Target, a HEAT repeat domain-containing protein from Chloroflexota: MTNRRLVEYHIERLKNKNPEVRKKSIEELRLLNDPAALPALEQVFRTDPEEEVRVAAQAAGREIYFNNRSKP

Starting nanobody (numbered sequentially along the chain): QVQLVESGGGLVQAGGTLKLSCAASGSTSNIAAMAWYRQAPGKQRELVASIDMFGGTKYADSVKGRFTISKDNAENTLYLRMNSLKPEDTAVYYCKADVWLSGGEYDYWGQGTQVTVSS

All structures and binding outcomes described here were computed, not measured.

## Trial 1

D52F+F54E changed two residues in the binder's CDR2. Asp52 had formed a salt bridge with target Arg62 and rested on Tyr65, while Phe54 had nestled among target Leu38, Leu41, Glu42, Phe45, Gln58, Gly61 and Arg62. Computed binding went down sharply, and no reliable pose emerged. Losing an ion pair and putting a charge into a largely hydrophobic pocket could each have been costly.

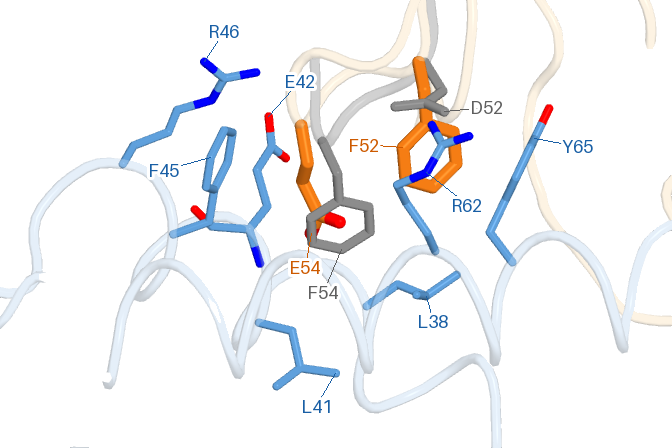
D52F+F54E laid onto the earlier pose near target Leu38, Phe45 and Arg62, with old side chains gray, new ones orange and target residues blue. Each close-up shows one of several predicted models, with close polar atoms joined by dashes; the text counts only contacts that most of the models share.

## Trial 2

The starting design next received T28V+M53F+W100F. Thr28 in CDR1 had no steady contact, Met53 lay against target Leu38 and Glu42, and Trp100 in CDR3 covered target Pro35, Leu38, Tyr65, Asn68 and Arg69. Computed binding dropped a long way. The complex could not be modelled with confidence, leaving the responsible swap unclear.

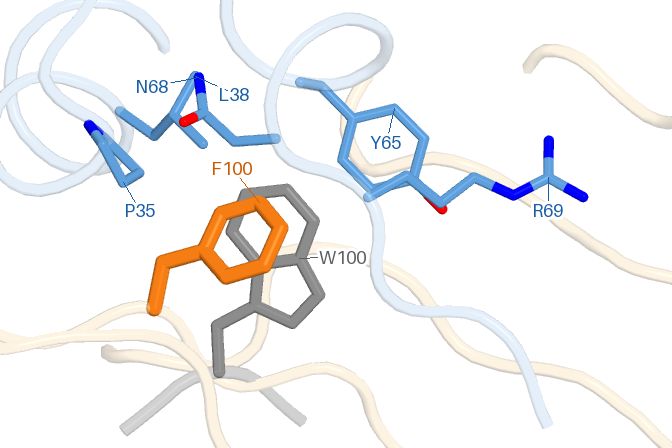
W100F beside target Pro35, Leu38, Tyr65, Asn68 and Arg69.

## Trial 3

N30R+G55D+W100F paired the same CDR3 swap with changes to Asn30, which had no steady contact, and Gly55, which only grazed target Phe45. Computed binding went up substantially, and this became the working design.

Asp55 packed on target Phe45 and formed a salt bridge with Arg46, Phe100 kept the tryptophan's partners, and Arg30 brushed target Pro39. Binder Ala33 and Asp98 also gained contacts with target Tyr65. The new ion pair was a plausible contributor, though it was not isolated. Since Phe100 was tolerated here, suspicion for trial 2 shifted toward T28V or M53F.

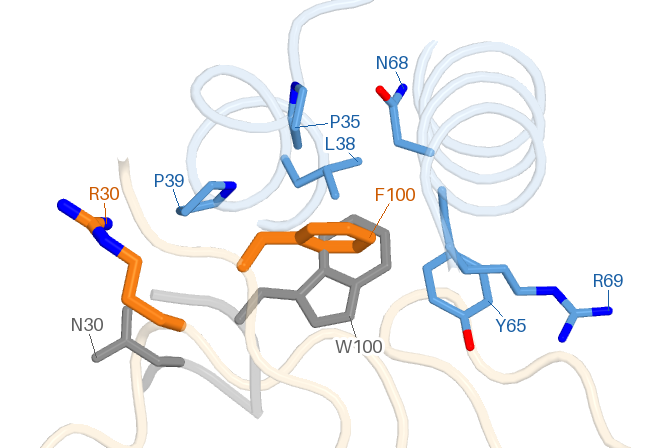
W100F and N30R with target Pro35, Leu38, Pro39 and Tyr65.

## Trial 4

R30S+M53S shortened two side chains. Arg30 had skimmed target Pro39, and Met53 had touched target Leu38 and Glu42 while hydrogen-bonding to Arg46 through its backbone. The pair raised computed binding, and both swaps entered the working design.

Ser30 made no steady contact. Ser53 gave up Leu38 but kept Glu42 and the backbone bond, suggesting that bulk was unnecessary here. An unfavorable approach between binder Lys71 and target Arg46, both positive, also disappeared and may explain part of the gain.

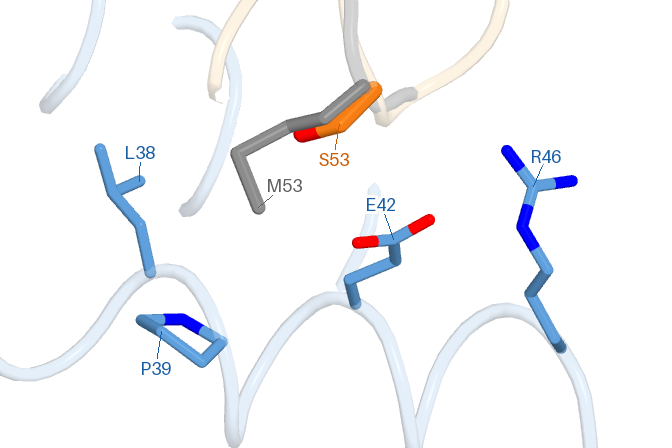
M53S beside target Leu38, Pro39, Glu42 and Arg46.

## Trial 5

In S53I+G56A+D98R, the outgoing Ser53 had rested on target Glu42, Gly56 had grazed Arg62, and CDR3's Asp98 had hydrogen-bonded to Tyr65. Computed binding went down.

Ile53 reached target Leu38, Ala56 still only grazed Arg62, and Arg98 contacted Tyr65 and the target's C-terminal tail. However, Arg98 sat near the like-charged target Arg69, binder Lys71 again approached target Arg46, and binder Asp52 lost its salt bridge to Arg62. Poorer charge pairing probably outweighed the added contact.

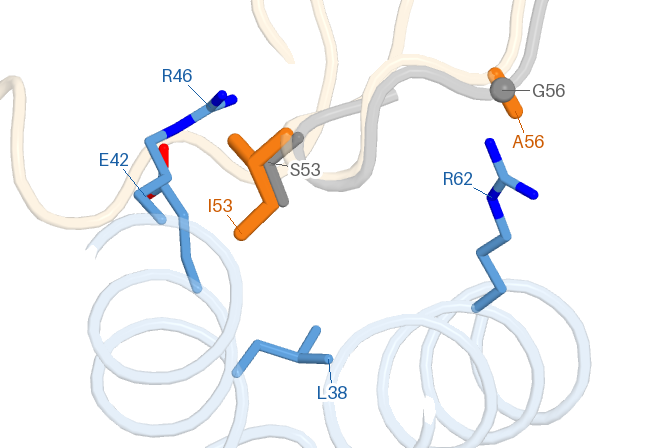
S53I and G56A with target Leu38, Glu42, Arg46 and Arg62.

## Trial 6

F54L+D55E+F100W altered the pocket-filling Phe54, the Asp55 paired with target Arg46, and the Phe100 lying on target Pro35, Leu38, Tyr65 and Asn68. A large fall in computed binding followed, with no dependable pose. Tryptophan had been compatible with the starting pose, so the loss of the ring at 54 or the longer acid at 55 seemed likelier causes.

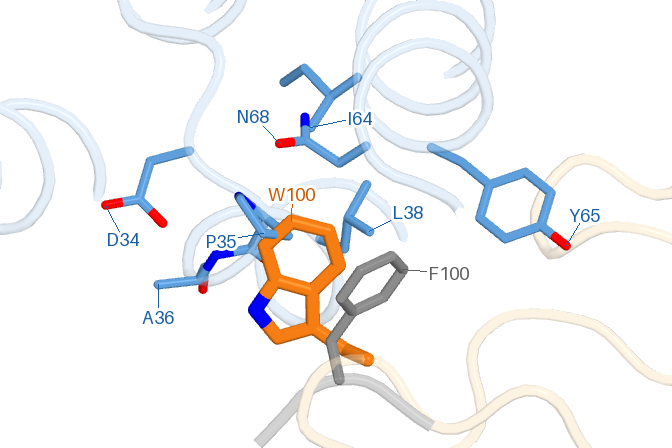
F100W laid onto the earlier pose, near target Pro35, Leu38, Tyr65 and Asn68.

## Trial 7

S53R+G56D+D98E returned to the binder residues beside target Glu42, Arg62 and Tyr65, respectively. Computed binding went down steeply.

Arg53 gained a salt bridge with target Glu42 and reached Leu38 and Pro39, Asp56 packed on Arg62, and Glu98 kept the hydrogen bond to Tyr65. Yet, as in trial 5, binder Asp52 lost its salt bridge and binder Lys71 neared target Arg46. Enlarging positions 53 and 56 may have disturbed how CDR2 sat.

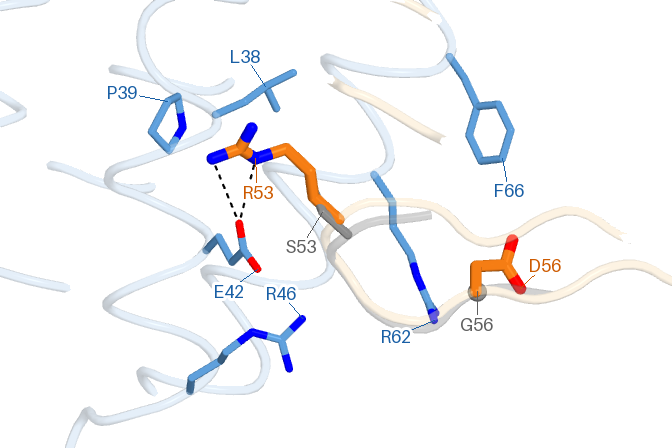
S53R and G56D with target Leu38, Pro39, Glu42 and Arg62.

## Trial 8

S53Q+G56Y+F100W enlarged Ser53 beside target Glu42, Gly56 at the edge of Arg62, and Phe100 on the patch around Pro35 and Tyr65. The variant's computed binding was much lower.

Gln53 hydrogen-bonded to target Glu42, Tyr56 leaned on Gln58 and Arg62, and Trp100 reached Arg69. Binder Asp52 lost its packing on Arg62 but kept the salt bridge. These contacts did not explain so large a decline.

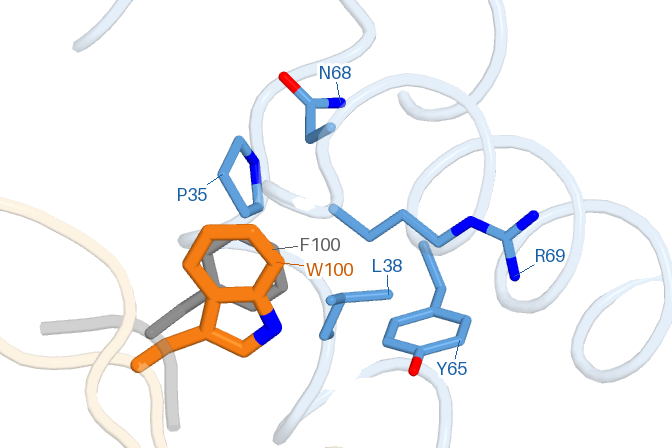
F100W against target Pro35, Leu38, Tyr65, Asn68 and Arg69.

## Trial 9

S53F+F54W+D98T replaced the serine next to target Glu42, the phenylalanine between Leu38 and Gly61, and the aspartate bonded to Tyr65. Computed binding fell heavily, and the nanobody had no well-defined placement. Tryptophan may have been too large for the pocket, although Phe53 had also been present when trial 2 lost its pose.

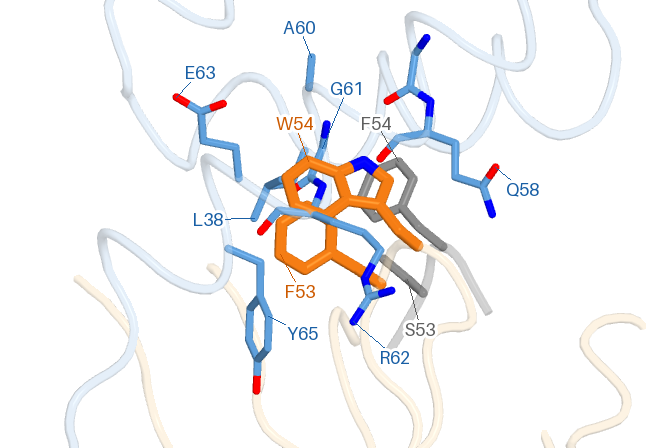
F54W and S53F laid onto the earlier pose, near target Leu38, Gln58, Gly61 and Arg62.

## Trial 10

D52I+F54Y+D98I removed the acids that engaged target Arg62 and Tyr65 and added a hydroxyl to the ring in the pocket. Computed binding went far down, again without a trustworthy pose. Isoleucine cannot form a salt bridge with Arg62, a possible cost that could not be separated from the other swaps.

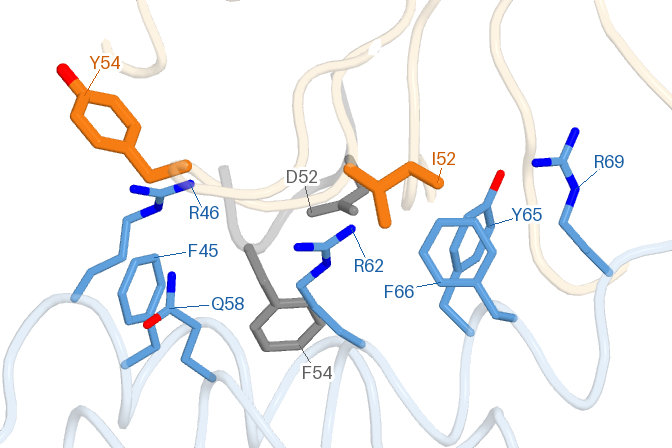
F54Y and D52I laid onto the earlier pose, near target Phe45, Gln58, Arg62 and Tyr65.

## Trial 11

G56P+D98Y+E105M changed Gly56 near target Arg62, Asp98 at Tyr65, and CDR3's Glu105, which had packed on target Arg69 and hydrogen-bonded to both the backbone and side chain of Ser70. The loss in computed binding was large and the pose uncertain. Proline may have strained the CDR2 turn, and methionine could not reproduce the glutamate's hydrogen bonds.

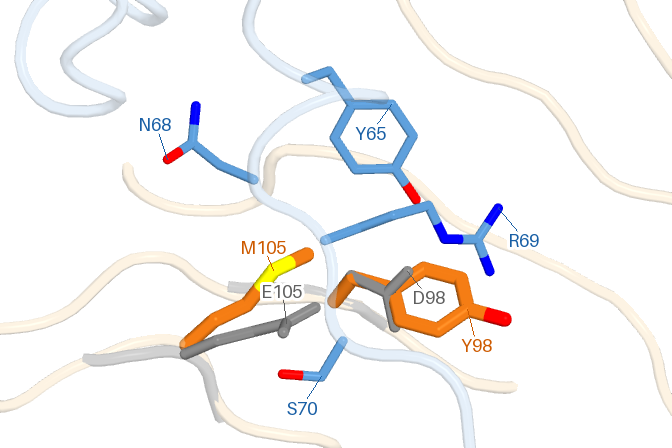
E105M and D98Y laid onto the earlier pose, near target Tyr65, Arg69 and Ser70.

## Trial 12

S53T+F54Y+F100L modified Ser53 at target Glu42, Phe54 in its pocket, and Phe100, whose partners included target Leu38. Computed binding went down markedly.

Thr53 kept the serine's contacts, and Tyr54 stayed in the pocket with added hydrogen bonds to the backbone of target Leu38 and Glu42. Leu100 no longer reached Leu38, while binder Ser102 gained bonds to target Arg4 and Asp34. Burying a hydroxyl against a helix, or reducing coverage at 100, may have cost more than the new bonds returned.

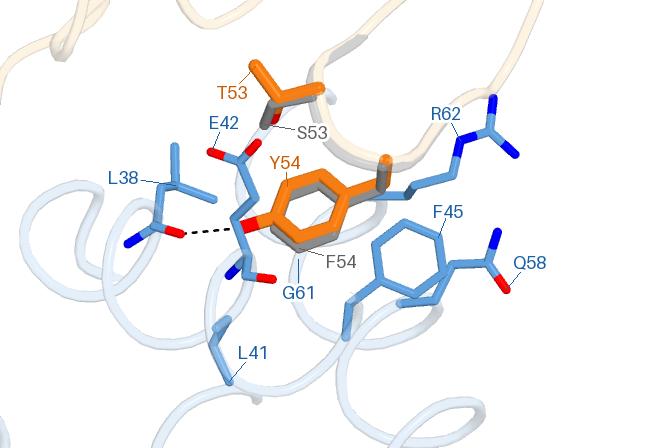
F54Y and S53T with target Leu38, Leu41, Glu42, Phe45 and Gly61.

## Trial 13

A32K+F54Y combined the tyrosine swap in the pocket with a change to CDR1's Ala32, which had sat against target Tyr65. Computed binding dropped sharply.

Lys32 reached target Leu38 as well as Tyr65, Tyr54 made the same backbone bonds as before, and binder Ser53 lost its packing on Glu42. The recurrence of Tyr54 pointed to a pocket unsuited to a hydroxyl, though a charged lysine on a hydrophobic surface could also have hurt.

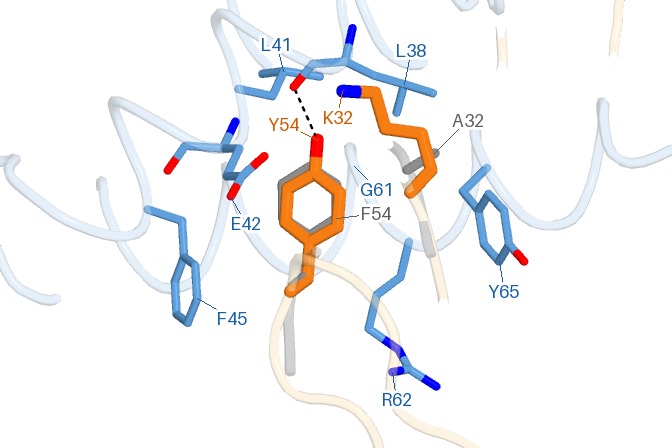
F54Y and A32K with target Leu38, Glu42, Phe45 and Tyr65.

## Trial 14

F54L+F100P+E105Y took away the ring beside target Phe45, the ring beside Pro35, and the glutamate bonded to Ser70. Down went computed binding, by a wide margin, and no credible pose remained. Changing three of the main contact residues together probably left too little to hold the nanobody in place.

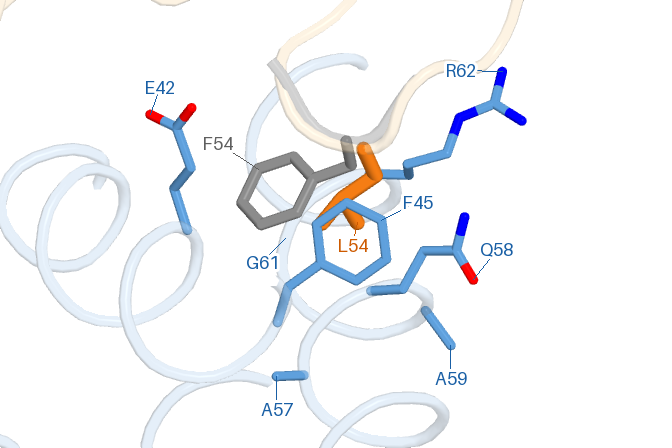
F54L laid onto the earlier pose, near target Glu42, Phe45, Gln58 and Gly61.

## Trial 15

S29G+D98L+G104R involved Ser29 in CDR1, which grazed target Pro39, Asp98 with its hydrogen bond to Tyr65, and Gly104 in CDR3, which had no steady contact. Computed binding went up, and all three swaps joined the working design.

Gly29 still just brushed target Pro39, Leu98 lightly touched Tyr65, and Arg104 found no steady partner. The contacts offered no clear reason for the gain, but the hydrogen bond from position 98 was evidently dispensable.

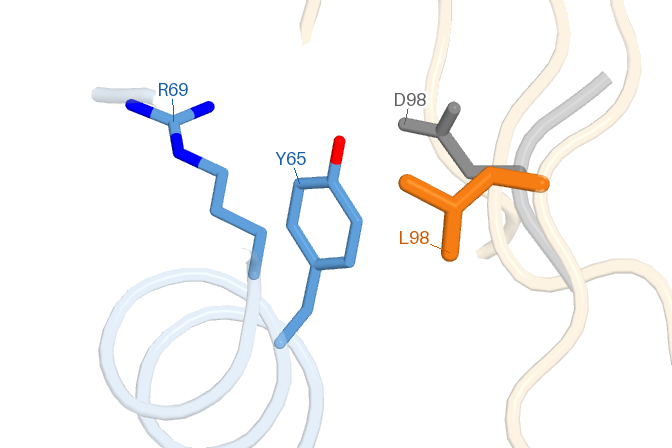
D98L beside target Tyr65 and Arg69.

## Trial 16

A33V+D55G+G103R changed Ala33, packed on target Tyr65, Asp55, engaged with Phe45 and Arg46, and Gly103, which lacked a steady partner. The result was a steep fall in computed binding and an unresolved pose. Removing the salt bridge gained in trial 3 was a likely factor, though valine might also have crowded Tyr65.

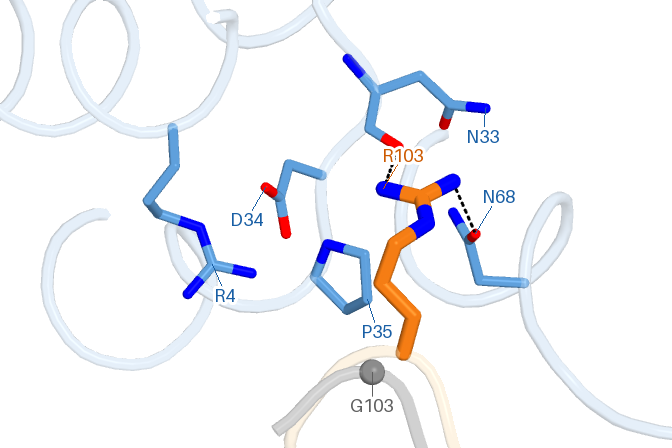
G103R with target Arg4, Asn33, Asp34, Pro35 and Asn68.

## Trial 17

F54Y+T57S+F100Y added hydroxyls to the rings beside target Phe45 and Pro35 and trimmed CDR2's Thr57, which had skimmed Arg62. Computed binding went down a great deal.

Tyr54 again bonded to the backbone of target Leu38 and Glu42, Tyr100 bonded to the backbone of Tyr65, Asn68 and Arg69, and Ser57 lost contact. The extra bonds may not have repaid the cost of stripping water from the hydroxyls.

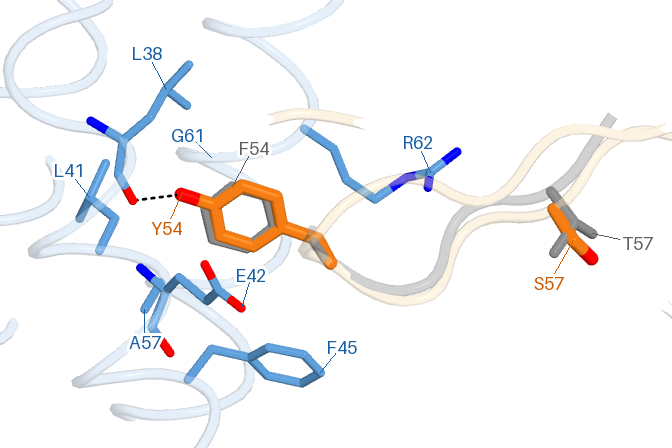
F54Y and T57S with target Leu38, Glu42, Phe45 and Arg62.

## Trial 18

G29M+F100T replaced the glycine at the edge of target Pro39 and the phenylalanine spanning Pro35, Leu38, Tyr65, Asn68 and Arg69. Computed binding declined severely.

Neither new residue held a steady contact, and binder Ala33 slipped off target Tyr65. Threonine was probably too small and polar to cover the patch that the ring had occupied.

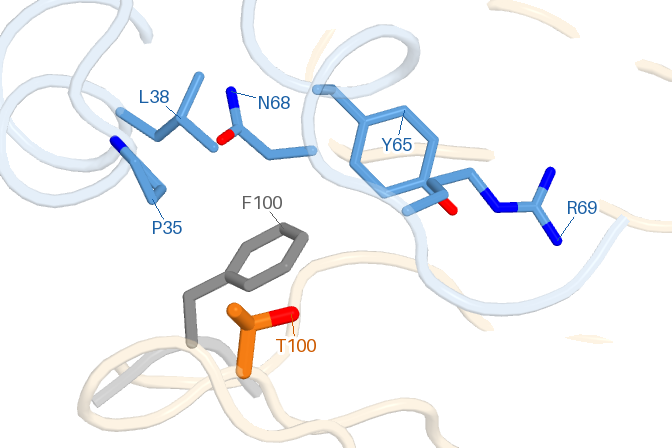
F100T with target Pro35, Leu38, Tyr65, Asn68 and Arg69.

## Trial 19

F54L+F100Y+E105D changed the phenylalanines in the pocket and on the Pro35 patch of the target, and shortened the acid bonded to target Ser70. Computed binding went down sharply, with no convincing pose. Every variant carrying Leu54 had ended this way, suggesting that leucine filled the pocket poorly, although it was never tested alone.

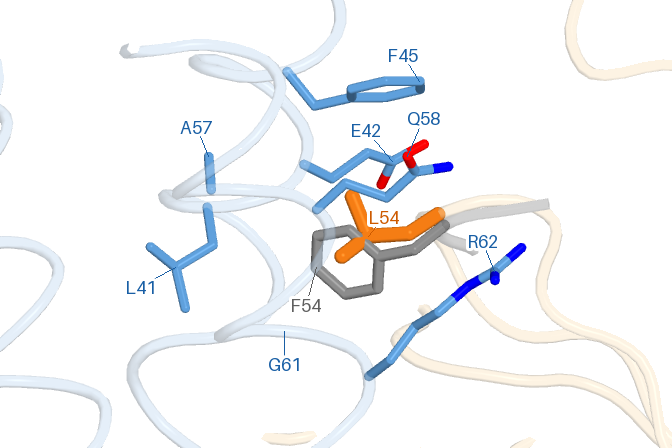
F54L with target Leu41, Glu42, Phe45, Gln58, Gly61 and Arg62.

## What the predictions favor

The best design was the one from trial 15, carrying S29G+N30S+M53S+G55D+D98L+W100F+G104R relative to the start. Its computed binding was far higher, and its interface was modelled with confidence.

Final sequence: QVQLVESGGGLVQAGGTLKLSCAASGSTGSIAAMAWYRQAPGKQRELVASIDSFDGTKYADSVKGRFTISKDNAENTLYLRMNSLKPEDTAVYYCKALVFLSGREYDYWGQGTQVTVSS

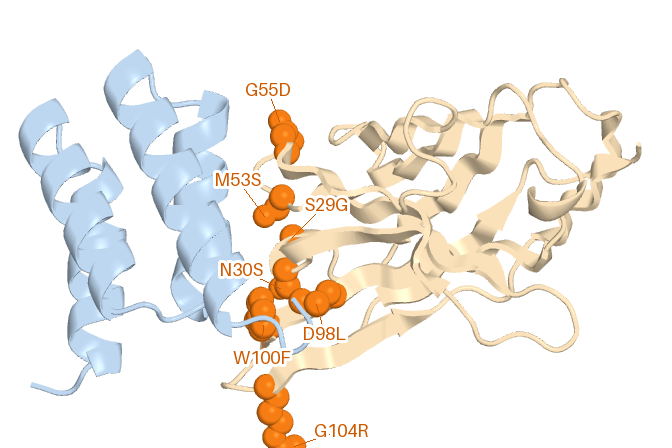
The final complex, with the target pale blue, the binder pale orange and side chains that differ from the start as orange spheres.

The predictions favored two phenylalanines on the target's helical face. Binder Phe54 filled the pocket lined by target Leu38, Leu41, Phe45 and Gly61, and Phe100 covered the patch from Pro35 to Tyr65 and Arg69. Around them, binder Asp52 and Asp55 paired with target Arg62 and Arg46, and Glu105 hydrogen-bonded to Ser70. Small residues suited the neighboring positions: Ala32 and Ala33 against target Tyr65, Ser53 with its backbone bond to Arg46, and Gly56.

Because swaps always came in groups, the cautions are inferences. The predictions argued against replacing Phe54, even with tyrosine, against small or nonaromatic residues at 100, against removing the acids at 52, 55 and 105, and against enlarging 53 and 56. They also disfavored positive charges close to target Arg46 and Arg69, and extra contacts that came at the expense of the existing salt bridges.